# Shaping a minibinder for a C_GCAxxG_C_C family protein

The target is a C_GCAxxG_C_C family protein from Chloroflexota.

Target sequence: MNSDPSIRARELFETTGFYCAESVLLAVAEHLNIHSELIPRIASGFCSGMARTGGMCGAVSGGIMAIGLAMGRNAPTDDLDPCYQAVRAFLNRFSAQYQALSCLELTGVHLGTLEGQVAFQAKGQIKLCADYVGNATRLVVEIIGDKIR

Starting minibinder sequence: GAEKLYEKSKKILEEVAEELSKKYPNVKAYTALVGKRIQLSIIYDGRAHAFEIMAYPGVVVIDVNGRQVKAPANSAEEAAEVFKRALREAVSQ

This is the structural model for those sequences.
Amino acid sequence: MNSDPSIRARELFETTGFYCAESVLLAVAEHLNIHSELIPRIASGFCSGMARTGGMCGAVSGGIMAIGLAMGRNAPTDDLDPCYQAVRAFLNRFSAQYQALSCLELTGVHLGTLEGQVAFQAKGQIKLCADYVGNATRLVVEIIGDKIR
Amino acid sequence: GAEKLYEKSKKILEEVAEELSKKYPNVKAYTALVGKRIQLSIIYDGRAHAFEIMAYPGVVVIDVNGRQVKAPANSAEEAAEVFKRALREAVSQ
Repeated sequence: MNSDPSIRARELFETTGFYCAESVLLAVAEHLNIHSELIPRIASGFCSGMARTGGMCGAVSGGIMAIGLAMGRNAPTDDLDPCYQAVRAFLNRFSAQYQALSCLELTGVHLGTLEGQVAFQAKGQIKLCADYVGNATRLVVEIIGDKIR
Repeated sequence: GAEKLYEKSKKILEEVAEELSKKYPNVKAYTALVGKRIQLSIIYDGRAHAFEIMAYPGVVVIDVNGRQVKAPANSAEEAAEVFKRALREAVSQ
């Protein structure tokens, strides 16, 4: 299968028209062979730095949700540490490479303003966001491997 | 099909951006292509407008200043008319 999840996430973002958190979550879900009507739906509000508020980068929040698919829990008595360890590793690797976790910090613009939207486009920043999407997906897959817990 | 609609829509958007930049010396218009996303940025009379267009079979989706507008479009000409209306409404604010 043409199943490099990093490439797939970029295709979902650039070609299909999903945004950042949706693309990462859906690409990892496909990699894990997880199919749900809730995917990528639950990620939509995290896109564009949490609905254009300058919050967490959607590639990052999508990555956290994707780790949850493989390593999350369904009962409060289940062990949470493996999920938390994976999330911390993901965040550390992402921030080591990009020096930030928020949409505002990564792009230098606030997407909630018209000026920010125009500056985002004029700077070609969407190409960098496609890189964040692809690289976040790669990091998640490296961390979770091919297992669902 | 969808590829032809995309290419025609891209051409129309590039022509609109070029015309605006020529006709209004204080207008700055930028186009960018990322995959099949077509972006157009306009700064006009001190106001900023950002557009993003995706063409799908039978429908065009246009993000206008952060708000999505969807309309049926079965040809590049129909998609162009949806875009021109969205543009006129945005700049008339």

Every structure and outcome here comes from prediction, not from measurement.

## The binder's strands and a loop

The first mutant pairs Y30W, on the binder's first strand, with N65Y, in a loop. With these swaps, predicted binding suffers. Both add aromatic bulk, but neither the mutant nor the starting design can be placed reliably on the target, so contacts offer no explanation. The starting design remains the template, the best design so far.

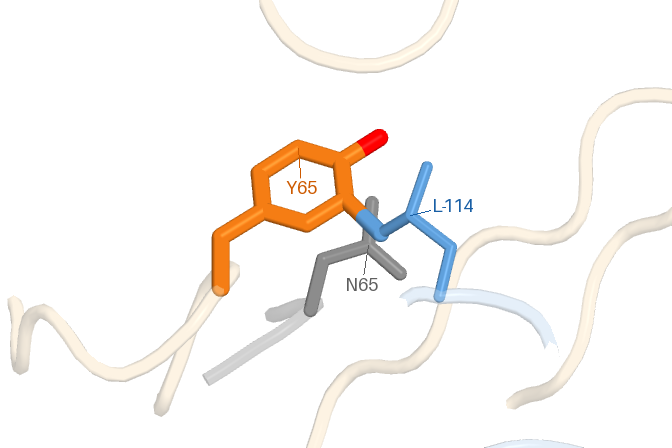
N65Y near target Leu114, with the old side chain in gray, the new one in orange and the target in blue. The close-ups each come from a single predicted structure, whose polar contacts are dashed; the text counts only contacts that most of the models share.

Next is R37V, on the second strand. Per the model, it impairs recognition of the target. Valine gives up arginine's reach, charge and hydrogen-bond donors, though without a dependable pose we cannot tell which matters.

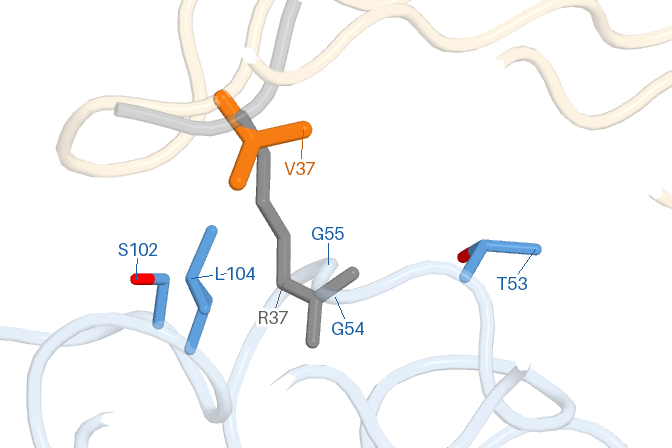
R37V, with the old binder laid onto the new pose, near target Thr53, Gly54, Gly55, Ser102 and Leu104.

When it comes to R37E, joined by Q68S on the fifth strand, modelled binding gets worse. One swap reverses a charge and the other shortens a polar side chain. The pose is still uncertain, and neither can be singled out.

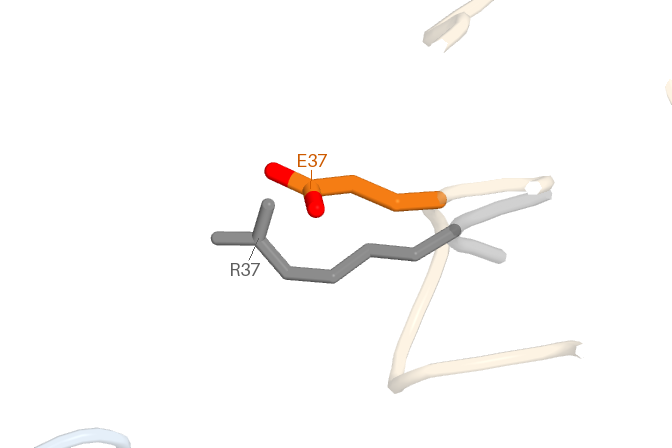
R37E, with the old binder laid onto the new pose and no target residue close enough to draw.

Combining V34L and A48L, on the first and third strands, hurts predicted binding. Both enlarge a hydrophobic side chain, yet the extra surface produces no well-defined interface.

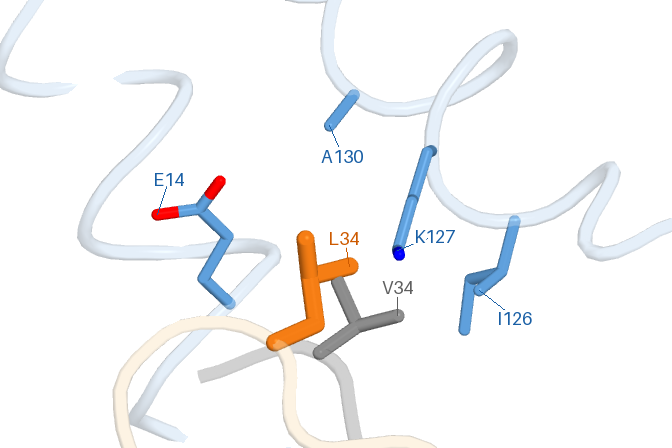
V34L beside target Glu14, Ile126, Lys127 and Ala130.

The computed effect of Q39N with Y56T, judged against the template, is a reduction in binding. The binder's second strand gets a shorter amide and its third loses an aromatic ring. Lost reach could matter, but there are no trustworthy contacts to check.

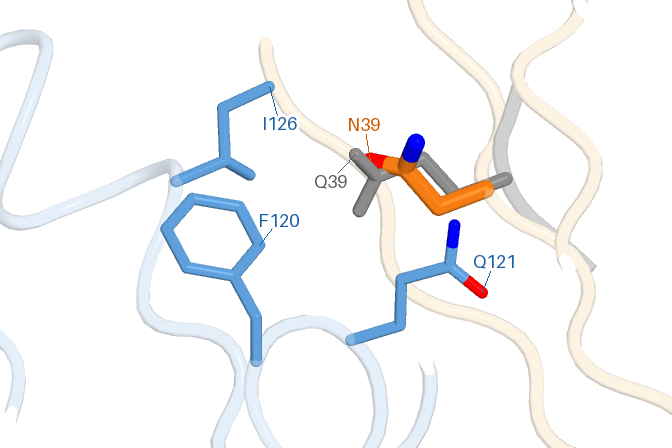
Q39N beside target Phe120, Gln121 and Ile126.

Predicted affinity following S41K turns out lower. A small hydroxyl group on the second strand gives way to a long, charged side chain. The binder's placement stays unresolved, and the starting design is still the template.

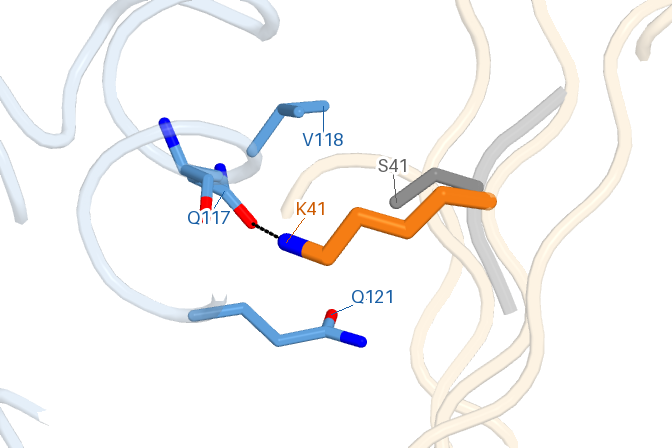
S41K, with the old binder laid onto the new pose, near target Gln117, Val118 and Gln121.

## Around target Tyr19, Arg52 and Gln121

With D63E on the fourth strand and A86L in the second helix, predicted binding improves. There is now a well-defined pose, in which binder Glu63 forms a salt bridge with target Arg52 and a hydrogen bond with target Tyr19. Glutamate carries aspartate's charge one carbon farther out, which may bring those partners within reach. Binder Leu86 makes no consistent target contact but could help the fold, so the credit stays with the pair. Both swaps enter the template.

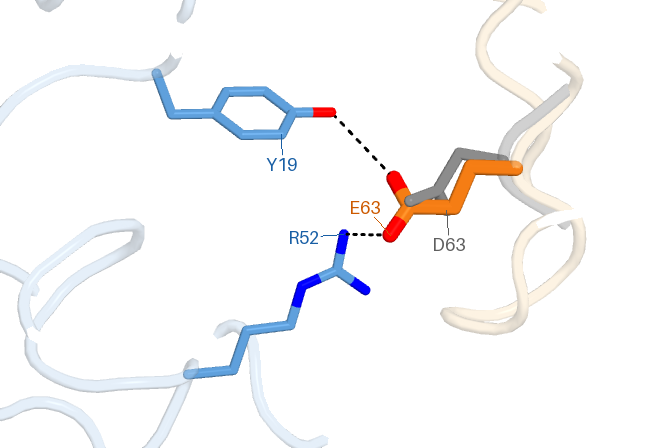
D63E with target Tyr19 and Arg52.

The next mutant combines L40S, on the second strand, with A50E, on the third. Per the model, it severely impairs recognition. In the template, binder Leu40 grazes target Gln121, while binder Ala50 sits just within reach of target Gln117, Val118 and Gln121. The mutant has no reliable pose. Glutamate may be too large or too charged so near the target helix, or losing leucine may loosen the binder's fold.

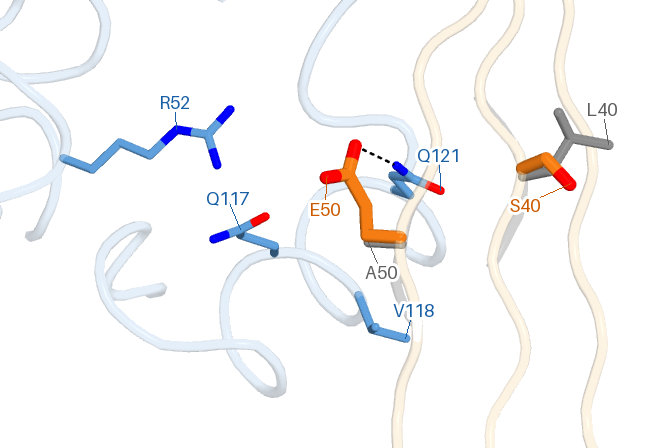
A50E and L40S with target Arg52, Gln117, Val118 and Gln121.

As for R37H, binding is expected to get worse. The template's Arg37 hydrogen-bonds to the target backbone at Phe13, Gly17 and Phe18, and also to target Tyr19, while resting against target Gly17, Tyr19 and Ile126. With histidine, the pose becomes uncertain. A short ring probably cannot replace a long side chain that donates hydrogen bonds in several directions, a reading that also fits the valine and glutamate mutants.

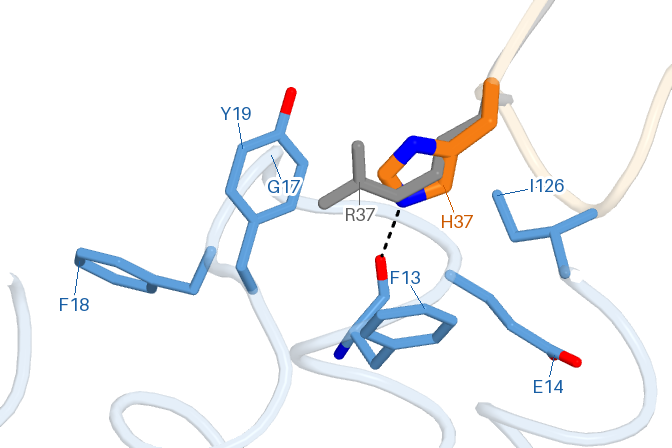
R37H among target Phe13, Glu14, Gly17, Phe18, Tyr19 and Ile126.

## Target Lys127 and the Thr16 loop

The A32L change, on the first strand, helps predicted binding. Binder Ala32 has no lasting contact with the target, whereas leucine reaches target Gly124 and Lys127. Glycine leaves its backbone accessible and lysine has a long hydrocarbon stem, so both can accommodate a nonpolar neighbor. That gain apparently outweighs binder Arg37 losing touch with target Ile126, and Leu32 is carried forward.

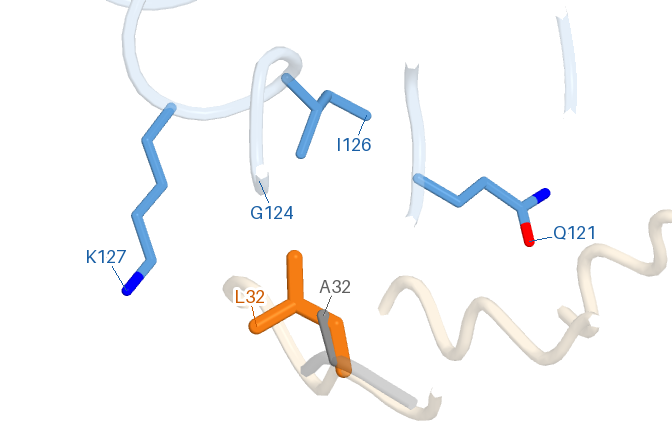
A32L with target Gln121, Gly124, Ile126 and Lys127.

Judged against this template, the effect of Y56S is a large reduction in computed binding. From the third strand, binder Tyr56 hydrogen-bonds to the backbone of target Thr16. With serine, the complex can no longer be modelled with confidence. Both side chains end in a hydroxyl, but serine probably cannot deliver it far enough. The threonine tried earlier is similarly short.

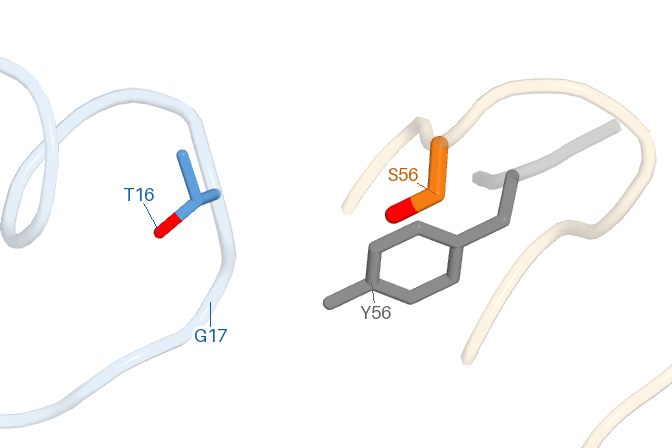
Y56S, with the mutant laid onto the earlier design's pose, near target Thr16 and Gly17.

Predicted affinity following A55E turns out higher. Neither alanine nor glutamate holds a target contact at this third-strand position. Elsewhere, binder Met54 now lies against target Gly17, and the backbone of binder Gly66 gains a hydrogen bond to target Arg52. The benefit looks indirect, perhaps a small shift in how the sheet sits. Glu55 joins the template.

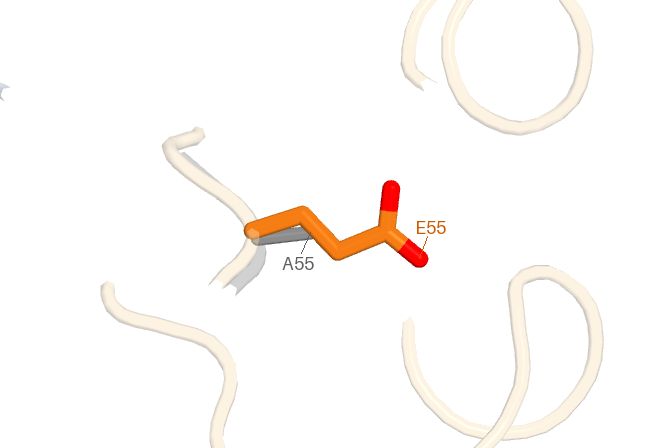
A55E, with no target residue close enough to draw.

## The target helix around Val118

With I43K on the second strand and F83Y in the second helix, modelled binding improves. Binder Lys43 leans on target Val118 just as isoleucine does, presumably through its hydrocarbon stem, and binder position 83 has no persistent target contact before or after. The contacts do not explain the gain or say which swap provides it. Both are kept.

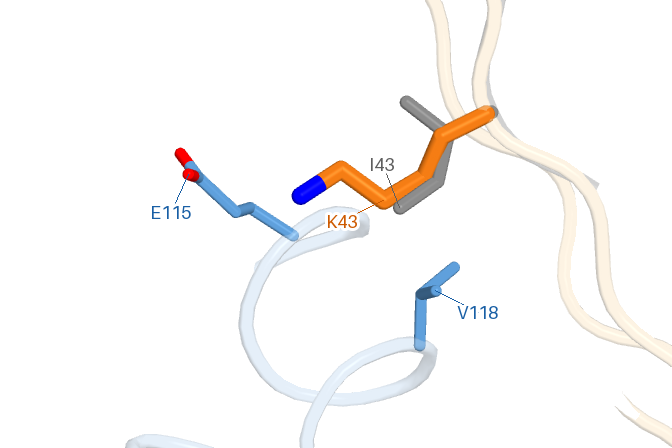
I43K with target Glu115 and Val118.

Next come Q39L and S41H, both on the second strand. Per the model, they sharply impair recognition. Binder Leu39 keeps glutamine's packing against target Gln121 and Ile126. Binder His41, like serine, touches target Val118 and Gln121 and hydrogen-bonds to the latter. It also reaches target Ala122 and adds a bond from its own backbone to target Gln121.

The neighbors change too. Binder Tyr30 leaves target Val118 to pack against target Gln121 and bond to its backbone, and binder Ala50 loses target Gln117. Histidine's bulk may disturb the fit despite the added hydrogen bonds, although losing the amide at binder position 39 could also contribute.

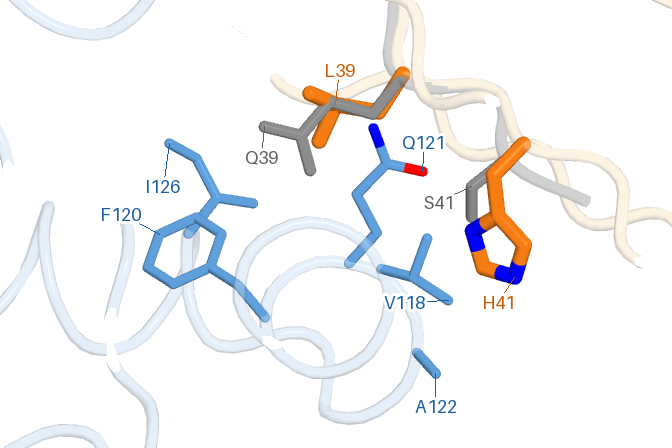
S41H and Q39L with target Val118, Phe120, Gln121, Ala122 and Ile126.

When it comes to Y30V, predicted binding gets worse. The ring of binder Tyr30 covers target Val118 and Ala122, while valine reaches only Ala122. Binder Ala48 also parts from target Leu114. Valine seems too small for this hydrophobic patch, but bigger is not necessarily better: tryptophan lost earlier, albeit alongside another swap.

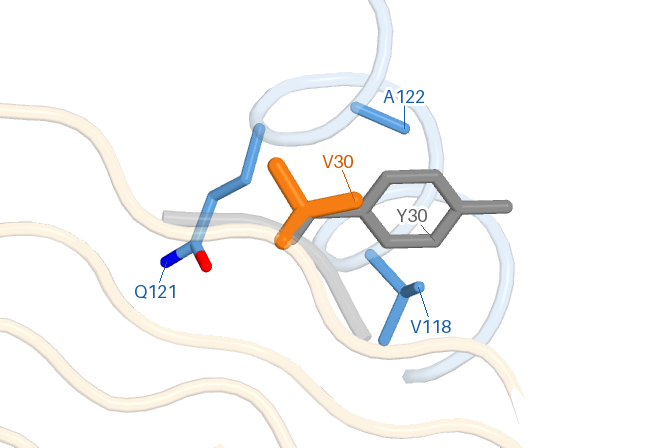
Y30V with target Val118, Gln121 and Ala122.

Computed affinity following S41Y turns out far lower. Tyrosine lies against target Val118 and Ala122 but gives up serine's packing and hydrogen bond with target Gln121. Binder Tyr30 and Lys43 both lose target Val118, and binder Arg37 loses its hydrogen bond to target Tyr19. Since the histidine mutant keeps the bond to target Gln121 and still loses, crowding is the likelier common cause, and it would fit the lysine result too.

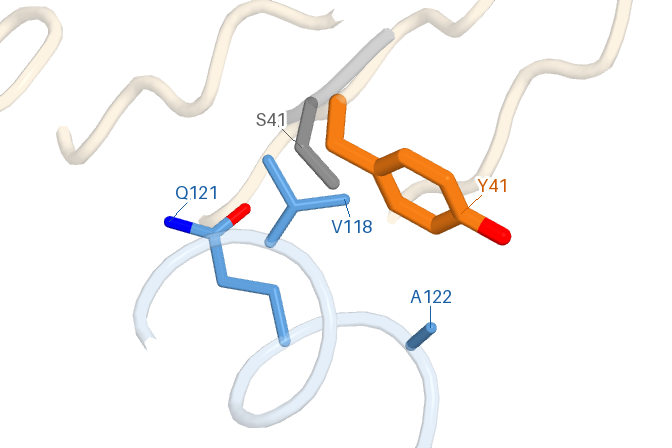
S41Y with target Val118, Gln121 and Ala122.

## The whole interface

The best design carries A32L, I43K, A55E, D63E, F83Y and A86L. It is predicted to bind far better than the starting design, with a confidently modelled interface.

Final sequence: GAEKLYEKSKKILEEVAEELSKKYPNVKAYTLLVGKRIQLSIKYDGRAHAFEIMEYPGVVVIEVNGRQVKAPANSAEEAAEVYKRLLREAVSQ

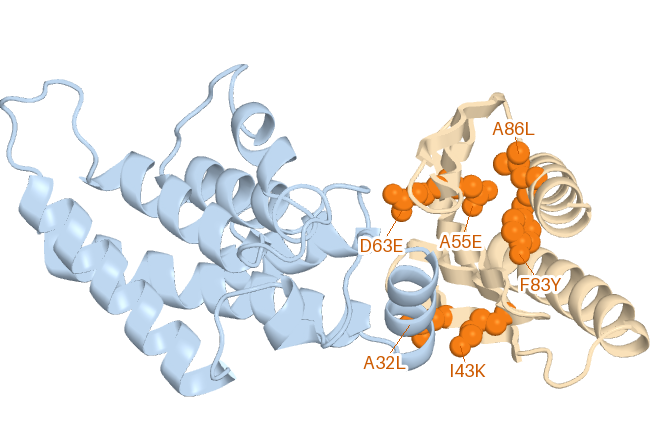
The final complex, with the target in pale blue, the binder in pale orange and side chains that differ from the start as orange spheres.

Around the target's Thr16 to Tyr19 loop and Arg52, the predictions favor long polar side chains. Binder Arg37 bonds to the target backbone and to target Tyr19, binder Glu52 also bonds to that tyrosine, and binder Tyr56 reaches the backbone of target Thr16. Binder Glu63, which arrived together with Leu86, supplies the negative charge opposite target Arg52.

Along the target's Leu114 to Lys127 stretch, they favor close packing by well-sized side chains. That means binder Tyr30 across target Val118 and Ala122, binder Leu32 against target Gly124 and Lys127, and binder Lys43 beside target Val118. Where the sheet meets target Gln117 and Gln121, small residues fare best, namely binder Ala50 and the hydrogen-bonding Ser41.

The predictions argue against replacing binder Arg37, shortening binder Tyr30 or Tyr56, making L40S and A50E together, or putting a bulky side chain at binder position 41, even one that adds contacts of its own.